# Side-chain swaps in a minibinder against a GSKIP homolog

The target was the protein GSKIP homolog from the obscura group, or possibly one domain of it.

Target sequence: MFDAYSEASQMAAAFKECADHLLVAEYLPHNDRVAYLNLRTLEQEIYCVELSFAGFRIVGYDFDCIQDGVSSCDQVYVSAHRLLAAISPLYAEVAESRGRPTTPRSDGGGGGVAR

Starting minibinder, the first template: MSLAGMLLEKLMAVSRQFFRAVQNGDDDLAERLFEEIEETYREFQVANGGKPNEIVEGVHEEAEFVAWLIRQRRARQ

Predicted structure:
């Protein structure tokens, strides 16, 4: 959070398995106050995401793309988790399942997580 | 500064250390730092009167999910 580029790099590394593509947009401007992420969700939807002190904001719908006047981009997400949960139903399903071992696949292995 | 404010600052600091450990692939350090995140989060909840704080909840959710991913990966190895 204190250094936007470092934060973006850390979040990209941490959530890489939760998306088809998630990397820092190295061709866009970046510094300690703002950085950008190129995201393709598990649903194959593409976003360019701005990371700043305020959080994560969708700024475009293609890699390395900042679109002026995208009105739905006013939403700022306080975390990568909240962003992904809002725009990626497959991510949201995985995230919910980790807290609830009652899924059918957990019969043999669900107790293992709790152990 | 209030106790809740001090714990929020501590949570942010430990969270940065946790995500750095994850980025570096140091899973043992990451798990130890996640334990500290959990303890600090519980202390924050008490200090803040059980009232949620969006920043704290967001950080905790991120760390909790990432810690879960680490444990899943390690269980497969």
């Amino acid at each position: 959070m204190f250094d936007a580029y470092s934060e973006a790099s850390q979040m990209a590394a941490a959530f890489k398995e939760c998306a088809d593509h998630l990397l820092v947009a190295e061709y866009l401007p970046h510094n300690d106050r703002v950085a950008y992420l190129n995201l393709r969700t598990l649903e194959q939807e593409i976003y360019c995401v701005e990371l700043s002190f305020a959080g994560f904001r969708i700024v475009g719908y293609d890699f390395d793309c900042i679109q002026d006047g995208v009105s739905s981009c006013d939403q700022v997400y306080v975390s990568a988790h909240r962003l992904l949960a809002a725009i990626s139903p497959l991510y949201a399903e995985v995230a919910e399942s980790r807290g609830r071992p009652t899924t059918p696949r957990s019969d043999g292995g669900g107790g293992g997580v709790a152990r | 500064m209030s106790l809740a404010g001090m714990l929020l600052e501590k949570l942010m600091a430990v969270s940065r250390q946790f995500f750095r450990a994850v980025q570096n692939g140091d899973d043992d350090l990451a798990e130890r730092l996640f334990e500290e995140i959990e303890e600090t989060y519980r202390e924050f909840q008490v200090a803040n009167g059980g009232k949620p704080n969006e920043i704290v909840e967001g950080v905790h959710e991120e760390a909790e999910f990432v810690a879960w991913l680490i444990r899943q990966r390690r269980a497969r190895q």

All structures and binding effects described here were predicted by computation, and none was measured.

## The edges of the interface

The first mutant changed Glu54 to Leu in helix 3 of the binder, and predicted affinity fell sharply. Glu54 had formed a salt bridge with target Arg82, which an uncharged leucine could not replace. That loss may have contributed, but the mutant could not be placed reliably on the target, leaving the cause uncertain. The starting design remained the template.

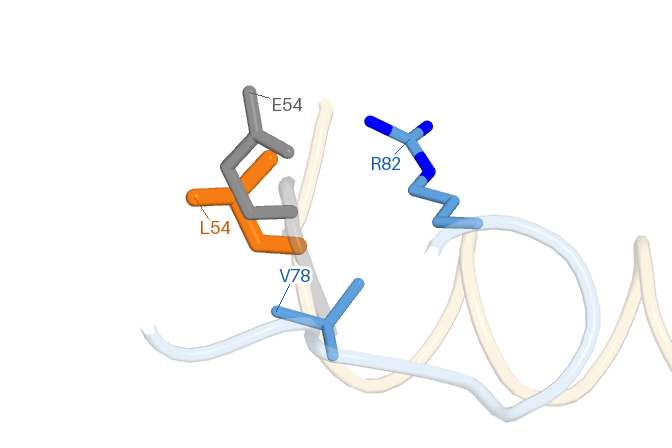
Binder Glu54 to Leu near target Val78 and Arg82, with the old side chain in gray, the new one in orange and target residues in blue. Here and below, any dashes link polar atoms that lie close in one sampled model; some don't hold up in repeat predictions, and the text doesn't count them.

Leu8 to Tyr in helix 1, together with Gly25 to Glu in a loop, scored far above the template. Neither residue at position 8 made steady contact with the target, and Glu25 only grazed target Lys16. Elsewhere, binder Gln23 gained a hydrogen bond to target Ser9. These modest changes did not readily explain so large a gain, and neither swap could be credited alone. Both were carried into the new template.

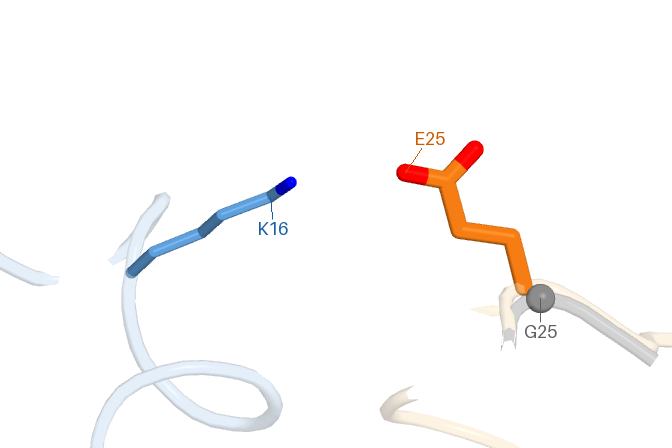
Binder Gly25 to Glu beside target Lys16.

## The packing faces of helices 1 and 3

Swapping Phe65 to Gln and Arg76 to Asp, both in helix 3, was computed to be highly unfavorable. The Phe65 ring had rested against target Phe15, Cys18, Tyr91, Ala95 and Arg98, whereas Arg76 had no lasting partner on the target. No dependable bound structure emerged. A polar amide plausibly suited this largely nonpolar patch poorly, although the charge reversal at position 76 could also have mattered. Neither swap was kept.

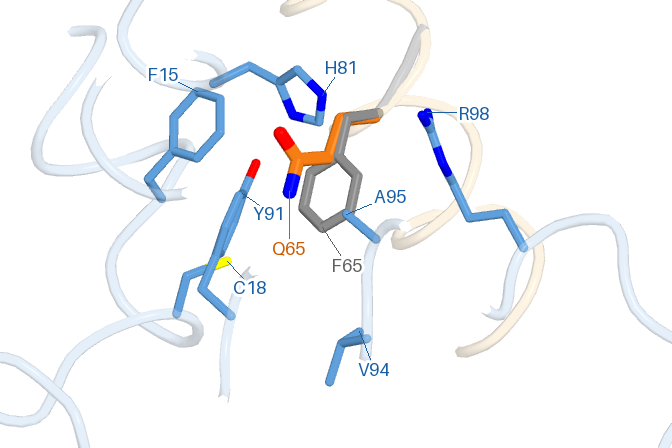
Binder Phe65 to Gln, laid onto the template's pose, with target Phe15, Cys18, Tyr91, Ala95 and Arg98.

With Phe19 to Tyr in helix 1 and Phe65 to Leu, predicted affinity fell, and the template was retained. Tyr19 covered target Gln10, Met11 and Ala14 as phenylalanine had. The smaller Leu65 still met target Tyr91, Ala95 and Arg98 but no longer reached Phe15 or Cys18. The binder also shifted, losing the hydrogen bond from its Gln23 to target Ser9 while gaining a salt bridge from its Glu64 to target Arg98. Thinner packing at position 65 or the added hydroxyl at position 19 could have been responsible.

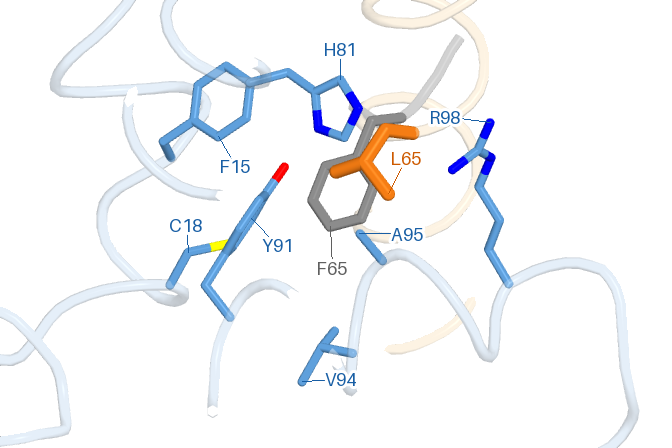
Binder Phe65 to Leu among target Phe15, Cys18, Tyr91, Ala95 and Arg98.

The predicted effect of Phe19 to Ile with Arg76 to Gln was strongly negative, and both were dropped. Phe19 had lain across Gln10, Met11 and Ala14 on a target helix, and the mutant had no trustworthy placement. Isoleucine, though hydrophobic, branches close to the backbone and probably could not cover that surface as a flat ring did.

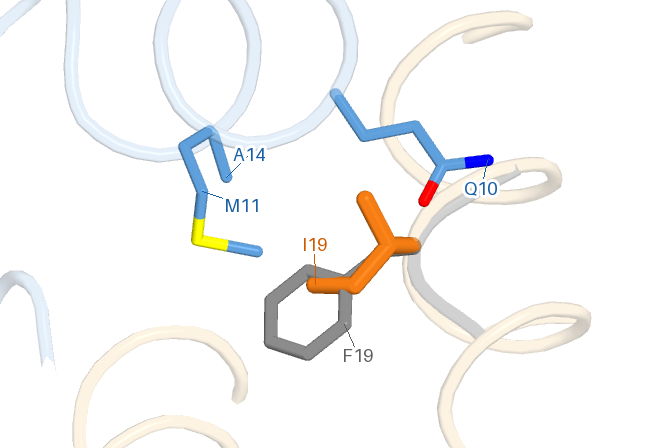
Binder Phe19 to Ile, overlaid on the template's pose, with target Gln10, Met11 and Ala14.

A mutant carrying Arg20 to Asn and Gln23 to Ser, both in helix 1, scored far below the template and was set aside. Arg20 had merely brushed target Gln10, but Gln23 had hydrogen-bonded to target Ser9 and leaned on Gln10 and Ala13. The new complex was too uncertain to interpret. Serine may have been too short to replace glutamine, and both incoming residues generally favor helices less than those they replaced.

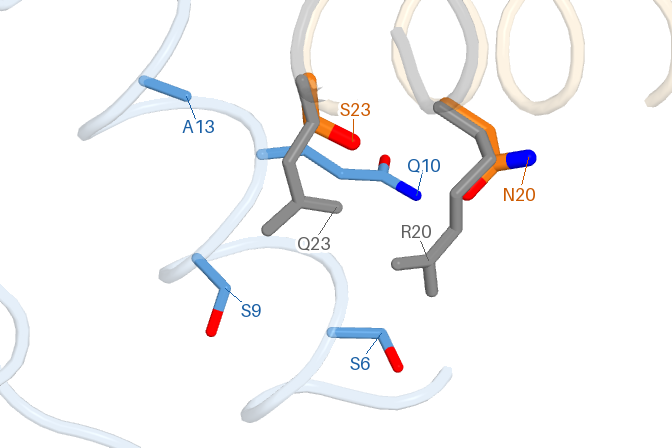
Binder Gln23 to Ser and Arg20 to Asn opposite target Ser6, Ser9, Gln10 and Ala13.

## Around target residues 79 to 82 and the adjoining helices

Predicted affinity rose when Glu62 to Ser was made alone in helix 3. Glu62 had contacted target Met11, Phe15, Ser79 and Ala80 and hydrogen-bonded to the Ala80 backbone, but its negative charge lay close to that of target Glu7. Ser62 retained the Phe15 contact and bonded to the backbone of target His81, while binder Phe65 picked up target His81 and Val94. The shorter side chain probably relieved repulsion or crowding while still offering the backbone a polar partner. This mutant became the template.

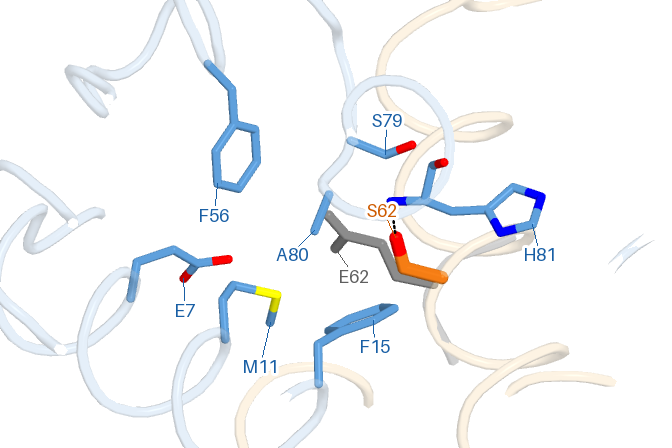
Binder Glu62 to Ser with target Glu7, Met11, Phe15, Ser79, Ala80 and His81.

Phe19 to Ile, now paired with Glu57 to Lys in helix 3, was computed to be very unfavorable and was not adopted. The swaps removed the ring over target Gln10, Met11 and Ala14 and reversed a charge at the fringe of target Arg82. No convincing binding arrangement was found. Ile19 had now fared badly with different partners, which cast suspicion on it without isolating it.

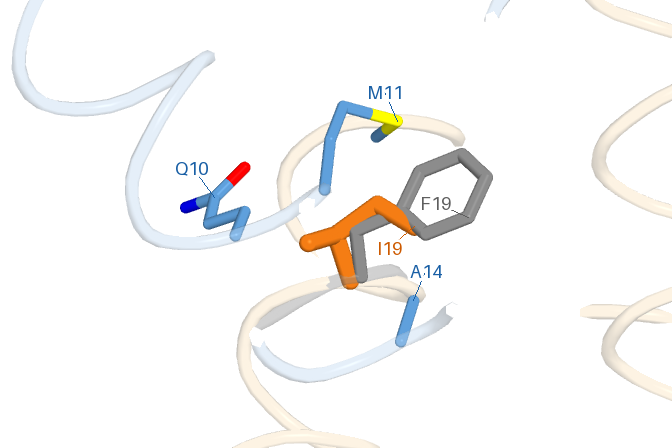
Binder Phe19 to Ile, placed on the template's pose, against target Gln10, Met11 and Ala14.

For Glu9 to Leu in helix 1 with Glu61 to Ser in helix 3, the predicted effect was large and negative. Position 9 had no steady target contact in either form. Ser61 still touched target His81 but lacked the salt bridge that glutamate had made with Arg82, a likely source of the decline. Binder Phe65 also lost target Phe15, and a new hydrogen bond from the backbone of binder Gly58 to target Ser79 evidently did not compensate. The template stood.

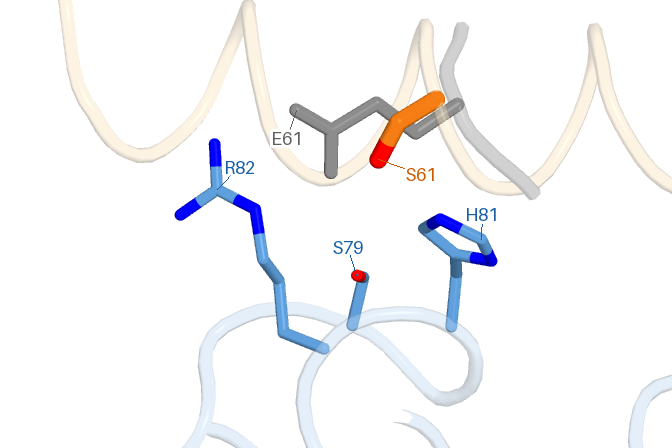
Binder Glu61 to Ser beside target Ser79, His81 and Arg82.

The neighboring swaps Phe65 to Val and Val66 to Ile left predicted affinity about the same and were not carried forward. Val65 kept only target Tyr91 and Arg98 from the ring's broad footprint, while Ile66 met target Ala14 and Phe15 as valine had. Binder Gln23 lost its bond to target Ser9, and binder Trp68 lost target Val94. In exchange, binder Gly58 formed a backbone hydrogen bond to target Ser79, and binder Glu64 a salt bridge with target Arg98. Those gains or the larger Ile66 may have balanced the losses, so a ring at position 65 was not indispensable here.

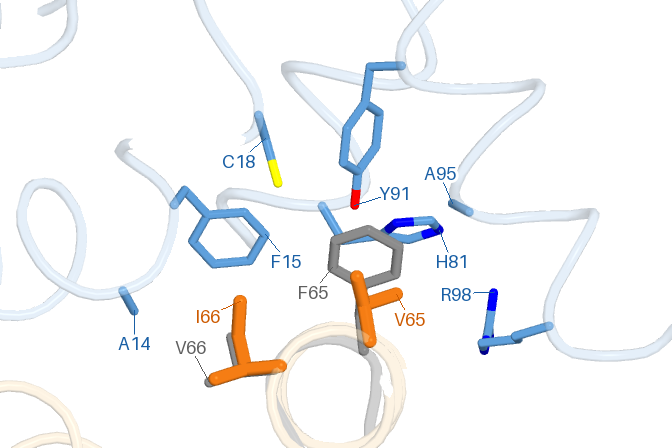
Binder Phe65 to Val and Val66 to Ile with target Ala14, Phe15, Tyr91 and Arg98.

Arg16 to Leu in helix 1, combined with Ser62 to Asp, was computed to be favorable, and both entered the template. Arg16 had rested on target Met1, whereas Leu16 just skimmed target Gln10. Asp62 fitted against target Phe15, Ser79 and Ala80 and hydrogen-bonded to the backbones of Ala80 and His81. These residues begin a helix, where exposed backbone NH groups typically welcome a carboxylate. Being shorter than glutamate, aspartate may have served them without approaching target Glu7, though its effect was not separated from that of Leu16. Binder Glu61 also gained a hydrogen bond to target Ser79, while binder Glu54 lost its salt bridge to target Arg82.

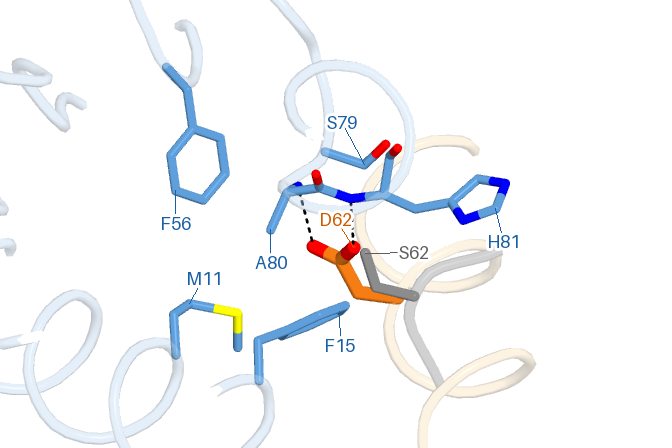
Binder Ser62 to Asp with target Phe15, Ser79, Ala80 and His81.

## The surface around target Arg98

The mutant with Arg20 to Ile and Glu64 to Trp scored below the template, which was kept. Position 20 stayed in marginal contact with target Gln10. In helix 3, Glu64 had lightly touched target Arg98, but Trp64 lay on target Gly99 and Pro101, and binder Phe65 lost target Cys18. The bulky ring may have disturbed neighboring packing, and it removed a negative charge near the arginine.

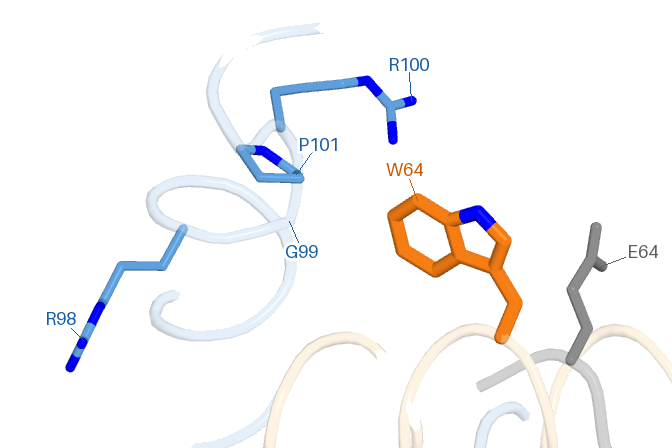
Binder Glu64 to Trp near target Arg98, Gly99, Arg100 and Pro101.

On its own, Phe65 to Arg had a negative predicted effect. Arg65 stayed against target Phe15 and Ala95 and hydrogen-bonded to Tyr91, but gave up the ring's packing with Cys18, Tyr91 and Arg98. A positive charge was probably a poor match for a mostly nonpolar patch bordered by a target arginine. The template retained Phe65.

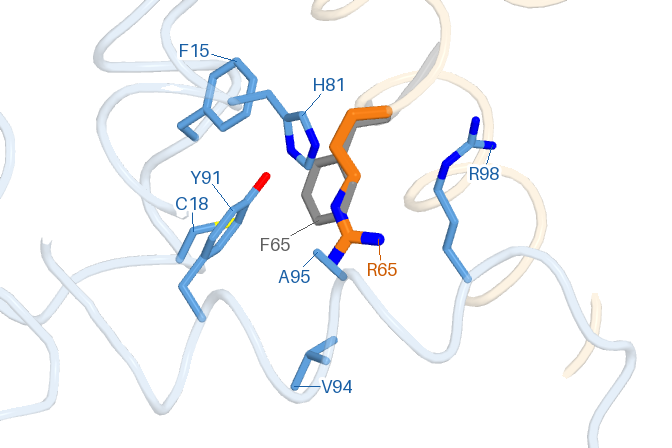
Binder Phe65 to Arg among target Phe15, Cys18, Tyr91, Ala95 and Arg98.

After Asp62 to Asn and Trp68 to His, both in helix 3, predicted affinity fell steeply, so neither was kept. Asn62 preserved the hydrogen bonds to the backbones of target Ala80 and His81, but without a charge or the packing on Ala80. Trp68 had covered target Val94 and Arg98, whereas His68 touched target Gly99 and bonded to its backbone. Binder Phe65 lost target Arg98, which binder Gln72 now contacted. The missing charge, the missing indole ring or both could have explained the drop.

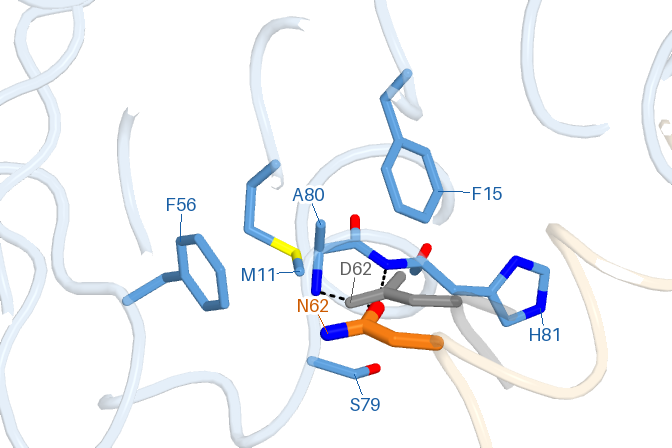
Binder Asp62 to Asn with target Phe15, Ser79, Ala80 and His81.

Tyr8 to His with Glu64 to Asp scored roughly level with the template and did not replace it. His8 lost a faint contact that Tyr8 had by then made with target Phe53. Asp64 formed a salt bridge with target Arg98, and binder Phe65 traded target Cys18 for His81. The added ion pair thus came with no clear net gain.

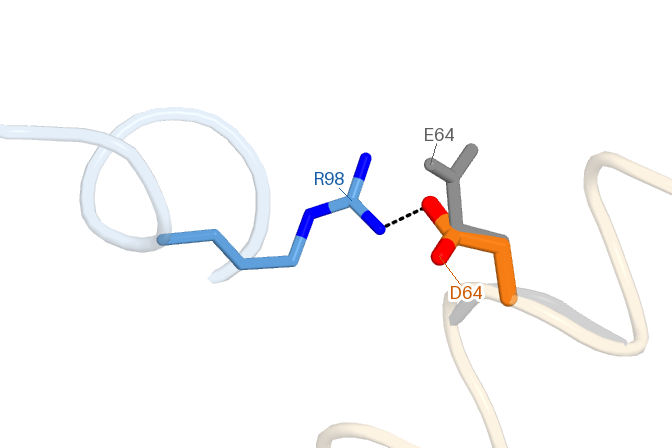
Binder Glu64 to Asp beside target Arg98.

## The contacts at target Gln10 and Arg82

Changing Leu16 to Met was computed to be about neutral. Leucine had only grazed target Gln10, and methionine made similarly glancing contacts with target Met1 and Gln10. This peripheral position seemed to accept either nonpolar side chain, and Leu16 stayed.

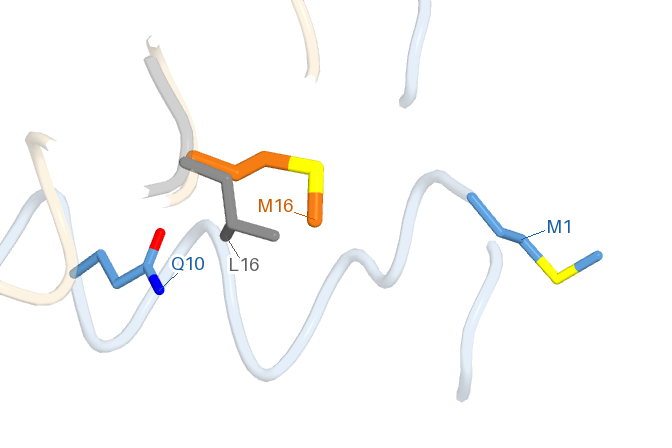
Binder Leu16 to Met near target Met1 and Gln10.

The single swap Glu61 to Arg scored far below the template and was discarded. Glu61 had hydrogen-bonded to target Ser79 and lain against Arg82 in a salt bridge. The mutant could not be positioned with confidence, but the likely explanation was that an attraction to Arg82 had become a repulsion. This agreed with the decline of the Ser61 mutant, which also lacked the acid.

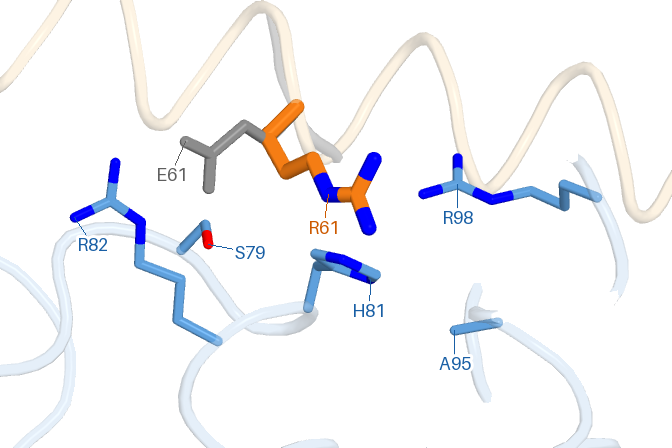
Binder Glu61 to Arg, laid onto the template's pose, with target Ser79, His81 and Arg82.

Phe19 to Gln together with Glu64 to Ile had a strongly negative predicted effect, and the template was unchanged. A flexible polar chain replaced the ring over target Gln10, Met11 and Ala14, and the acid near target Arg98 was removed. No reliable complex remained to inspect. The ring seemed the greater loss, since Glu64 had made only slight contact.

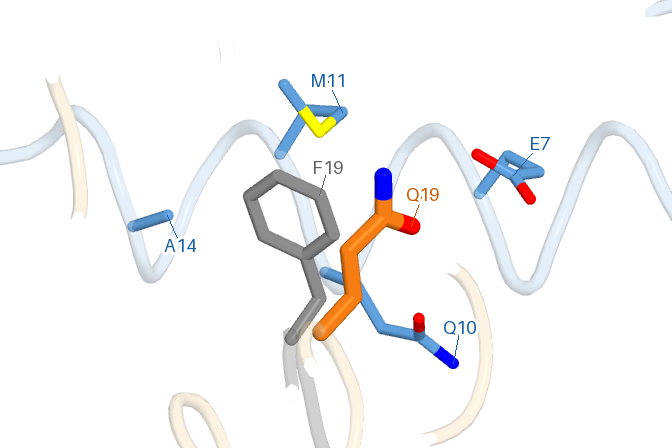
Binder Phe19 to Gln with target Glu7, Gln10, Met11 and Ala14.

## The whole interface

The best design of the series carried Leu8 to Tyr, Arg16 to Leu, Gly25 to Glu and Glu62 to Asp. It scored far above the starting design, and its interface was predicted with confidence.

Final sequence: MSLAGMLYEKLMAVSLQFFRAVQNEDDDLAERLFEEIEETYREFQVANGGKPNEIVEGVHEDAEFVAWLIRQRRARQ

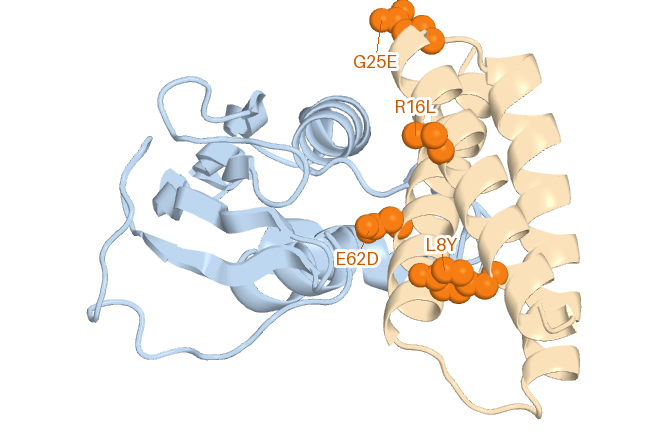
The final complex, with the target in pale blue, the binder in pale orange and side chains that differ from the start as orange spheres.

On binder helix 1, the predictions favored Phe19 over target Gln10, Met11 and Ala14, the small nonpolar Val22 against Ala14, and the long polar Gln23 reaching Ser9. On helix 3, they favored an acid at position 61 for target Arg82 and a short hydrogen-bonding residue at position 62 for the target backbone at Ala80 and His81. Serine there scored above glutamate, and aspartate, accompanied by Leu16, scored higher still. Binder Glu54 was much preferred to leucine, although its salt bridge was absent from the best design and so was unlikely to be the whole reason.

Nonpolar side chains at binder positions 65, 66 and 68 completed the interface, covering target Ala14, Phe15 and the helix from Tyr91 to Arg98. Phe65, Val66 and Trp68 served well, and Val65 with Ile66 was tolerated. The predictions argued directly against leucine at position 54 and arginine at 61 or 65. From paired swaps only, they also discouraged replacing Phe19, shortening Gln23, shrinking Trp68, or placing glutamine at 65 or a bulky nonpolar residue at 64.